Tuning an antibody Fv against a DNA repair methyltransferase

The starting design is an antibody Fv modelled against a mostly helical patch of methylated-DNA--[protein]-cysteine S-methyltransferase from Armatimonadota. Every structure and outcome here comes from computation, not from a laboratory measurement.

Target sequence: MDELWELVKKIPRGRVAAYGALGAALSRPVSGYLVGRMMANCPPDVPWWRVVDRHGKMVVAKRDPVAAETQRRRLENEKTEMADEDTVSPSAFIDPDLL

Starting design: VH: QVQLVQSGAEVKKPGSSVKVSCKASGYTISNYLSHWVRQAPGQGLEWIGYIIPVVSYIEYNQKFKDKATITADESTNTAYMELSSLRSEDTAVYYCAREDEYNYYWGQGTLVTVSS VL: DIQMTQSPSTLSASVGDRVTITCSASSSLSEVHWYQQKPGKAPKLLIYTTNKLQSGVPARFSGSGSGTEFTLTISSLQPDDFATYYCHQTVGNRYTFGQGTKVEVK

Backbone model:
Amino acid sequence: MDELWELVKKIPRGRVAAYGALGAALSRPVSGYLVGRMMANCPPDVPWWRVVDRHGKMVVAKRDPVAAETQRRRLENEKTEMADEDTVSPSAFIDPDLL
Amino acid sequence: QVQLVQSGAEVKKPGSSVKVSCKASGYTISNYLSHWVRQAPGQGLEWIGYIIPVVSYIEYNQKFKDKATITADESTNTAYMELSSLRSEDTAVYYCAREDEYNYYWGQGTLVTVSS
Amino acid sequence: DIQMTQSPSTLSASVGDRVTITCSASSSLSEVHWYQQKPGKAPKLLIYTTNKLQSGVPARFSGSGSGTEFTLTISSLQPDDFATYYCHQTVGNRYTFGQGTKVEVK
Repeated sequence: MDELWELVKKIPRGRVAAYGALGAALSRPVSGYLVGRMMANCPPDVPWWRVVDRHGKMVVAKRDPVAAETQRRRLENEKTEMADEDTVSPSAFIDPDLL
Repeated sequence: QVQLVQSGAEVKKPGSSVKVSCKASGYTISNYLSHWVRQAPGQGLEWIGYIIPVVSYIEYNQKFKDKATITADESTNTAYMELSSLRSEDTAVYYCAREDEYNYYWGQGTLVTVSS
Repeated sequence: DIQMTQSPSTLSASVGDRVTITCSASSSLSEVHWYQQKPGKAPKLLIYTTNKLQSGVPARFSGSGSGTEFTLTISSLQPDDFATYYCHQTVGNRYTFGQGTKVEVK
């Protein structure tokens, strides 16, 4: 779990990474689904709001609507480029392998 | 074929412990959540906890955190659950299950009977 | 941990009846899942994410709800539907089943 937290901490302000891409970048690769389950246990100092699905959707809304609204606000405060109100722009994505 | 085969039924005395095994085949347990769920006779399902072997992460139902110890052995592709300080109230069928998004692949269950 | 309470605990019904089972959560949930269990068998998924029918499950099963209140409905009970039903939440880290609702022959 610590490897995932350190990788997520490296996502720059205003950028995002996909669950599946984060999973693939770990030393022991895992699916995007498993990353999603691991993120549910995210420590408070990890920038969890910078993780979205591969389509730029804030899928945490399916599990916690309050967290989804928080994620939207934090991304907005970081000036993250959006394709629409609920979708992060492809231009904001980074490749975790480059971190 | 995904298959989970559990160890056989156990009869235990109060105060003792038991370790139930769950051998997986058709997949590698490292990258999946392995759950433990119990069902006392005539009662409902109770979620005990899960393990994520690849990251050595374990989560427990608060009711069971001082009762159950969940482990996994990736080299034998086997999940384990140990129950300590057994009481008659712990008599139940114990299931292991692999989470597949919203579904589960279930083991056949292991009856643990605690009686004096 | 999130408590889930089903109502009723036991329901007597006849073939052809409309059956409604409710699940009440101690905290607001974005979704629940519904399972069917027959004696000596493992639970079977019926409805996921509140209202989506699992593949191979008859269309007479449906789910609805939001917040703290969710329902499973069987529009016309069939002989194969006499079983125990559980609501299940996986929203938090720690999962919960409802206590179960047994649907039995009247």

Antibody residues are marked HC (heavy chain) or LC (light chain) and numbered sequentially along each chain. Residues without a chain label belong to the target.

The second HC loop covers a largely hydrophobic stretch: HC I52 rests on L34, HC V54 on R28 and V30, and HC V55 on M1 and M38, while HC Y57 touches M1 and hydrogen bonds to N41. HC L33 and the third LC loop meet R37. HC E99 and HC E101 hold Y33, LC S30 reaches K62 and R63, and the framework residue HC E74 forms a salt bridge with R28. Each candidate is compared with the parent sequence, the best design so far.

1. The first candidate changes HC L to K at position 33 and HC V to I at position 55. It ranks far lower and is dropped. The model cannot place it reliably, so its contacts are unknown. HC L33 lies against R37 in the parent sequence, and a lysine there might repel the arginine, though a bulkier side chain beside M1 and M38 could also contribute.

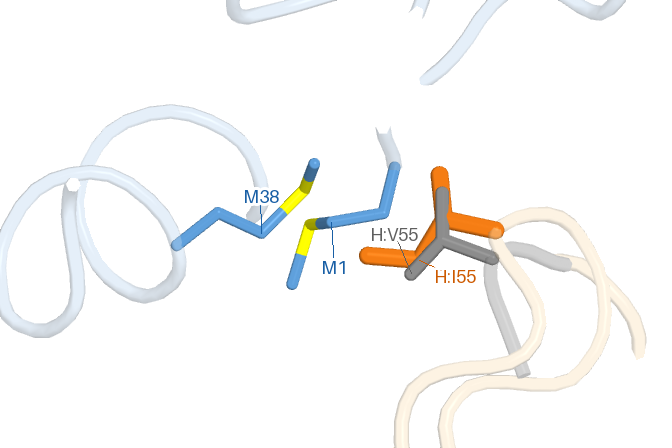
HC V to I at position 55, with the old side chain gray, the new one orange, and target M1 and M38 blue. Dashes in these pictures mark polar contacts in a single prediction; the text counts only contacts that most of the models share.

2. HC Y to K at position 57 and HC E to Q at position 99 are expected to hurt badly, and neither is kept. No dependable complex emerges. Lysine removes the ring that meets M1 and N41, while glutamine neutralizes the acid bonded to Y33. Both make the antibody more positive, which probably suits this arginine-rich site poorly.

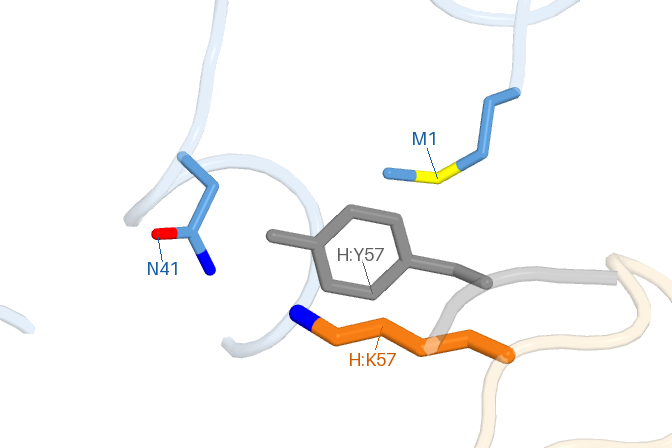
HC Y to K at position 57, with target M1 and N41.

3. With HC L to Q at position 33 and LC V to W at position 91, the candidate comes out far behind in the prediction and is discarded. Its placement is uncertain. Glutamine may be a poor substitute for leucine against R37, or tryptophan may be too large for the spot where valine meets R63.

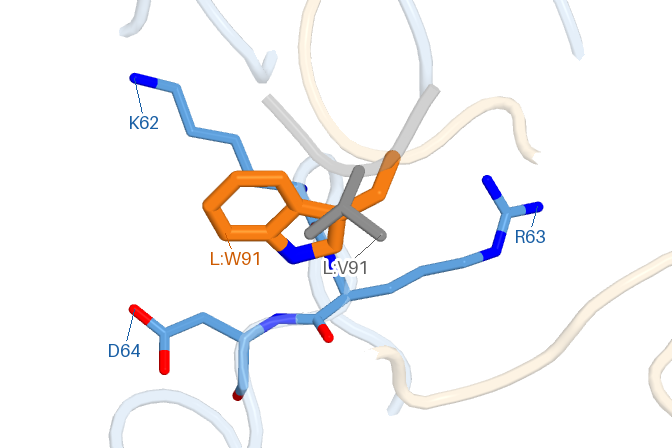
LC V to W at position 91, with target K62, R63 and D64.

4. HC V to L at position 55 and LC V to G at position 91 are predicted to be harmless but bring no gain, so the parent sequence stays. Leucine keeps the contacts with M1 and M38, and HC I52 and HC Y57 now reach M38 too. Glycine only grazes R63, suggesting that the valine contact there is dispensable.

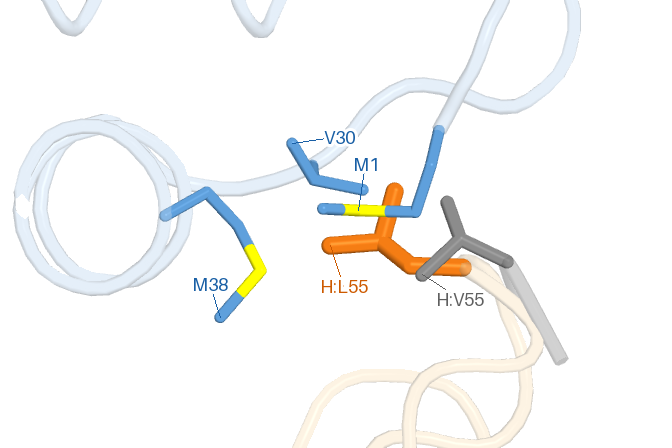
HC V to L at position 55, with target M1, V30 and M38.

5. Next come HC Y to F at position 57 and LC V to G at position 91. The candidate ranks higher and becomes the parent sequence. Phenylalanine gives up the hydrogen bond to N41 but still lies against it and M1, so the ring appears to matter more than the hydroxyl. Glycine again loosens the contact with R63. These losses do not explain the gain.

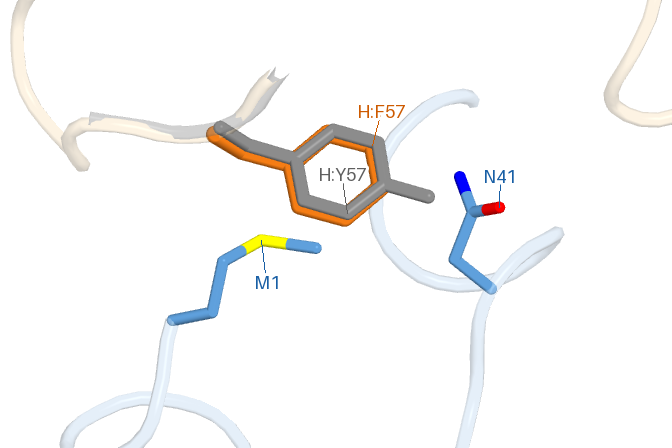
HC Y to F at position 57, with target M1 and N41.

6. HC E to Y at position 59 and LC L to V at position 29 are expected to help, and both are carried forward. HC position 59 only brushes N41 before and after, and LC position 29 has no lasting contact, so the effect may be indirect. R37 gains a salt bridge with HC E99 while losing hydrogen bonds to the LC T90 and LC G92 backbones. LC S30 adds a bond to the A61 backbone.

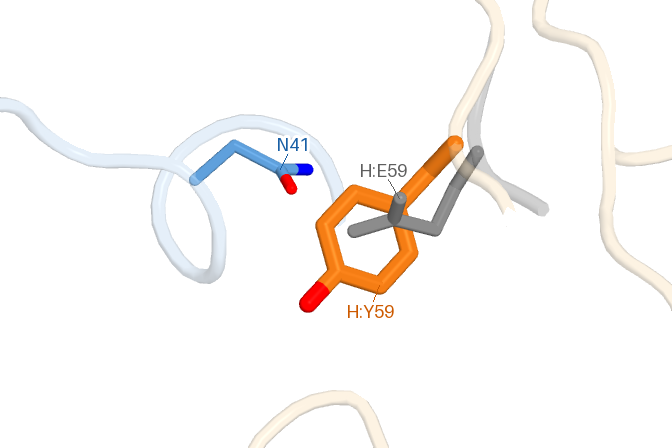
HC E to Y at position 59, with target N41.

7. Changing HC Y to R at position 50 and LC G to D at position 92 is predicted to be very harmful, and the pair is dropped. HC Y50 hydrogen bonds to N41, whereas arginine merely skims N41 and R37, perhaps bringing like charges too close. LC G92 lightly touches R63, but the aspartate finds no stable partner.

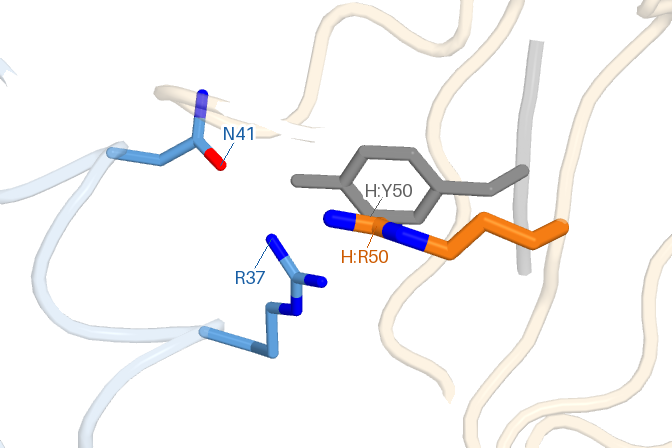
HC Y to R at position 50, with target R37 and N41.

8. LC G to Q at position 91 and LC G to H at position 92 leave the ranking about level, so the parent sequence stands. Both glycines sit at the edge of R63. Glutamine makes only glancing contact with R63 and P65, while histidine hydrogen bonds to D64. The loss of the bond from LC S30 to A61 may offset that addition.

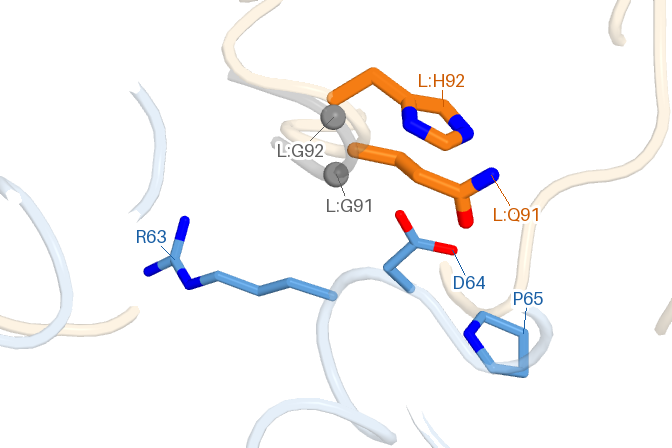
LC G to Q at position 91 and G to H at position 92, with target R63, D64 and P65.

9. This candidate carries HC F to Y at position 57 and HC E to D at position 99. It ranks about the same and is not kept. The ring stays on M1 but trades N41 for M38, and the shorter acid holds Y33 without the R37 salt bridge. HC Y50 and LC N93 lose their bonds to N41, possibly balanced by new contacts such as HC Y59 against N41.

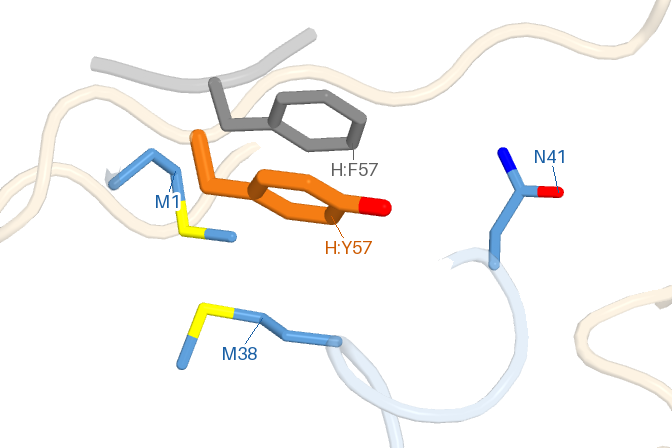
HC F to Y at position 57, with target M1, M38 and N41.

10. HC L to D at position 33 and HC I to V at position 52 put the candidate far behind in the prediction, and it is set aside. There is no trustworthy structure to inspect. An acid beside R37 sounds attractive, but this spot may need a nonpolar surface against the arginine. Valine could also weaken the contact with L34.

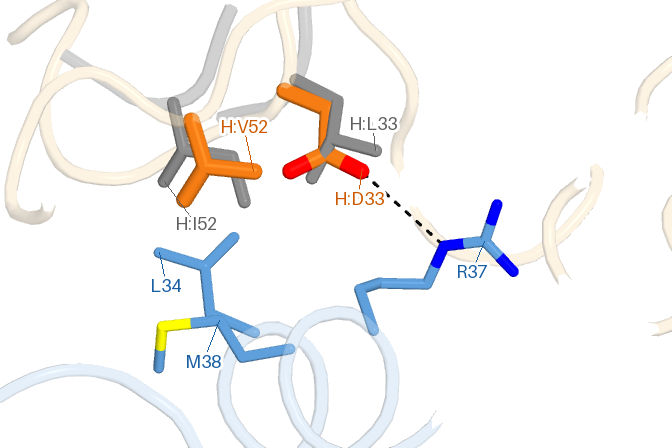
HC I to V at position 52 and L to D at position 33, with target L34, R37 and M38.

11. HC Y to F at position 50 and HC V to T at position 55 are expected to make little difference, and the parent sequence is retained. Phenylalanine loses the hydrogen bond to N41, but HC Y59 forms one, plausibly compensating. Threonine, similar in shape to valine, keeps M38 while letting go of M1.

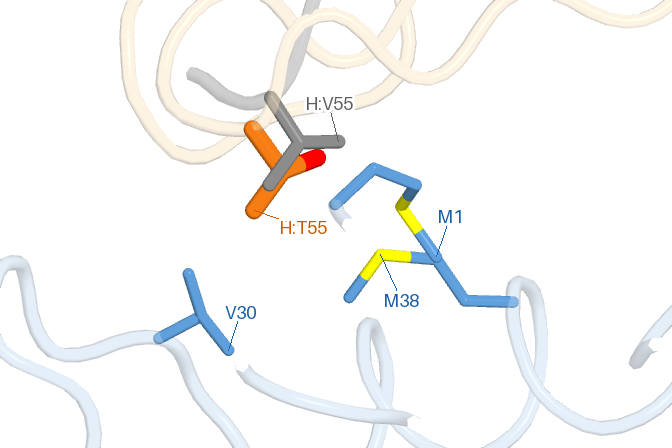
HC V to T at position 55, with target M1, V30 and M38.

12. Pairing HC F to S at position 57 with LC G to Q at position 91 gives a lower rank, so neither is adopted. Serine scarcely reaches M1, where the ring covered both M1 and N41. Glutamine settles against R63 and D64. Since it is tolerated in candidate 8, the missing ring is the likelier cause.

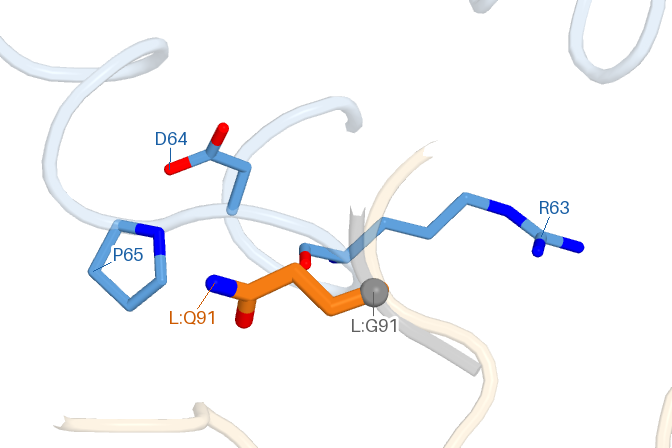
LC G to Q at position 91, with target R63, D64 and P65.

13. With HC N to D at position 31 and HC I to T at position 58, the candidate comes out ahead in the prediction and takes over as parent sequence. The contacts offer little explanation. Asparagine brushes P29, V30 and L34, aspartate only L34, and HC position 58 makes no lasting contact either way. HC V54 even loses a backbone bond to R28. Extra negative charge near a basic site is one possible reason.

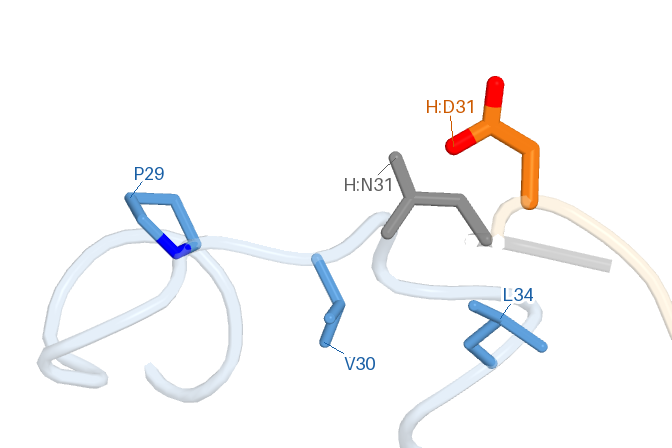
HC N to D at position 31, with target P29, V30 and L34.

14. HC E to D at position 99 and LC K to N at position 52 are predicted to be neutral and are left behind. Glutamate in the parent sequence bonds to Y33 and forms salt bridges with R37 and R63. Aspartate engages Y33 more closely and keeps R37 but loses R63, perhaps an even trade. Neither residue at LC position 52 engages the target.

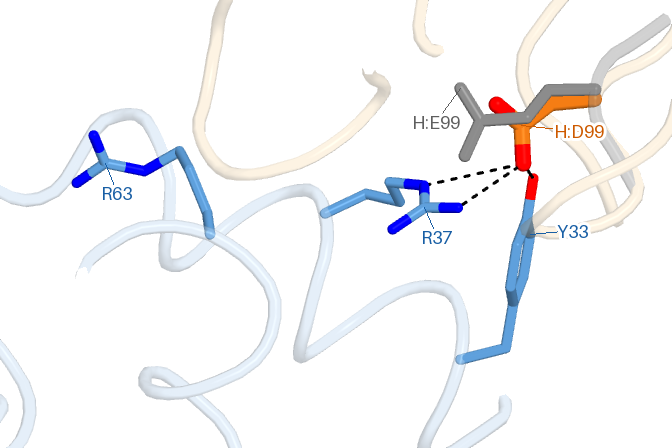
HC E to D at position 99, with target Y33, R37 and R63.

15. The next mutations are HC I to T at position 52 and HC E to R at position 99. The candidate ranks far lower and is rejected, with no reliable placement on the target. Threonine puts a polar group where isoleucine meets L34 and M38, and arginine reverses the charge facing R37 and R63. Either could account for the drop.

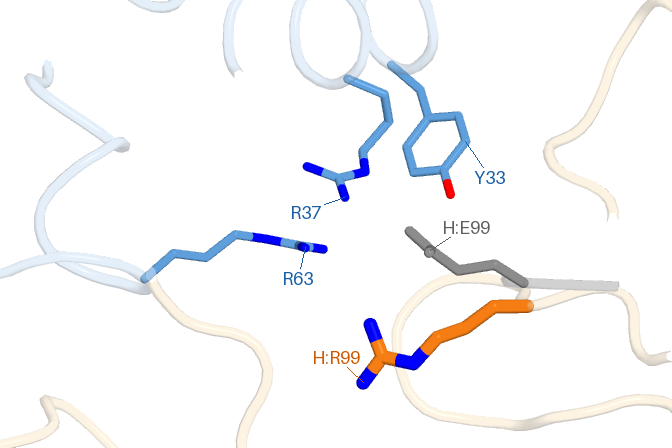
HC E to R at position 99, overlaid on the parent sequence's pose, with target Y33, R37 and R63.

16. HC E to D at position 99 and HC N to D at position 103 are predicted to be helpful, and both enter the parent sequence. HC D99 holds Y33 but gives up the salt bridges, while the HC V54 and LC T90 backbones gain bonds to R28 and R63, respectively. HC position 103 has no stable contact before or after. Earlier pairs containing HC D99 rank level, so the added charge may act at a distance, though it is never tested alone.

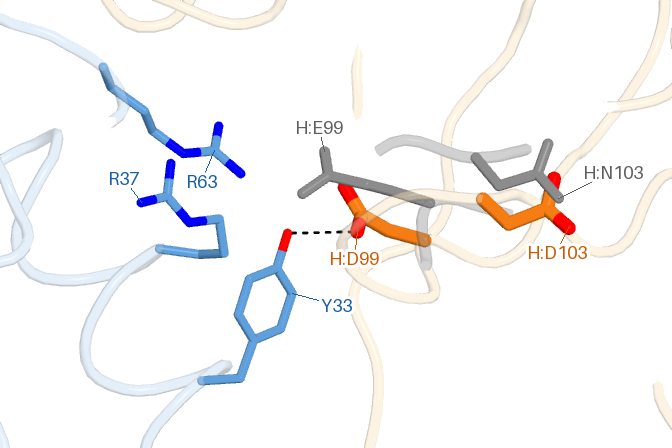
HC E to D at position 99 and N to D at position 103, with target Y33, R37 and R63.

17. HC L to I at position 33 and HC Y to L at position 59 are expected to hurt considerably, leaving the parent sequence in place. Isoleucine still meets R37 and adds L34, and leucine grazes N41 as tyrosine did, so the local contacts do not explain the fall. The interface may shift: HC V54 loses its bond to R28, LC Y95 its bond to R63, and LC N93 its contact with A40.

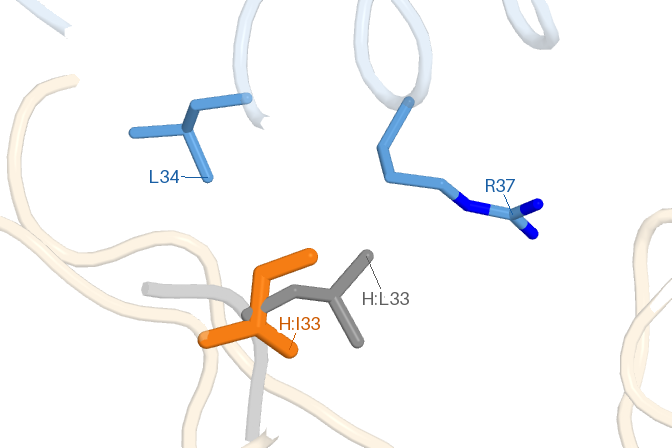
HC L to I at position 33, with target L34 and R37.

The best design overall is candidate 16, which ranks far higher than the start and has a confidently predicted interface. Its new residues are HC D31, HC F57, HC T58, HC Y59, HC D99, HC D103, LC V29 and LC G91.

Final design: VH: QVQLVQSGAEVKKPGSSVKVSCKASGYTISDYLSHWVRQAPGQGLEWIGYIIPVVSFTYYNQKFKDKATITADESTNTAYMELSSLRSEDTAVYYCARDDEYDYYWGQGTLVTVSS VL: DIQMTQSPSTLSASVGDRVTITCSASSSVSEVHWYQQKPGKAPKLLIYTTNKLQSGVPARFSGSGSGTEFTLTISSLQPDDFATYYCHQTGGNRYTFGQGTKVEVK

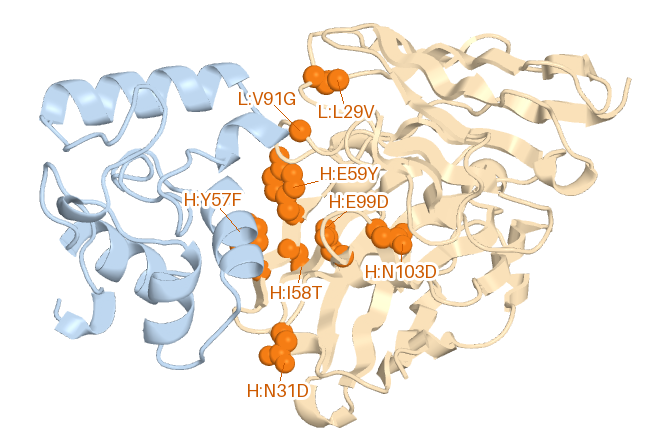
The final complex, with the target pale blue, the antibody pale orange, and side chains that differ from the start as orange spheres.

For this target, the predictions favor hydrophobic side chains over M1, V30, L34 and M38: isoleucine at HC 52, valine at HC 54 and an aromatic ring at HC 57, with valine, leucine or threonine tolerated at HC 55. They also favor leucine at HC 33 against R37. Every candidate replacing it falls sharply, although each carries another mutation too.

Around these contacts, the favored design is polar and acidic. An acid of either length at HC 99 hydrogen bonds to Y33, with HC E101 alongside, and HC E74 pairs with R28. HC Y50 and LC N93 bond to N41, while HC Y102, LC S30, LC T90 and LC Y95 bond to the stretch from A61 to R63. Acids at the peripheral HC positions 31 and 103 accompany gains, but those at HC 33 and LC 92 accompany large losses, so placement appears to matter. The predictions argue against positive charge at HC 33, 50, 57 or 99, a smaller residue at HC 52, loss of the ring at HC 57, and tryptophan at LC 91.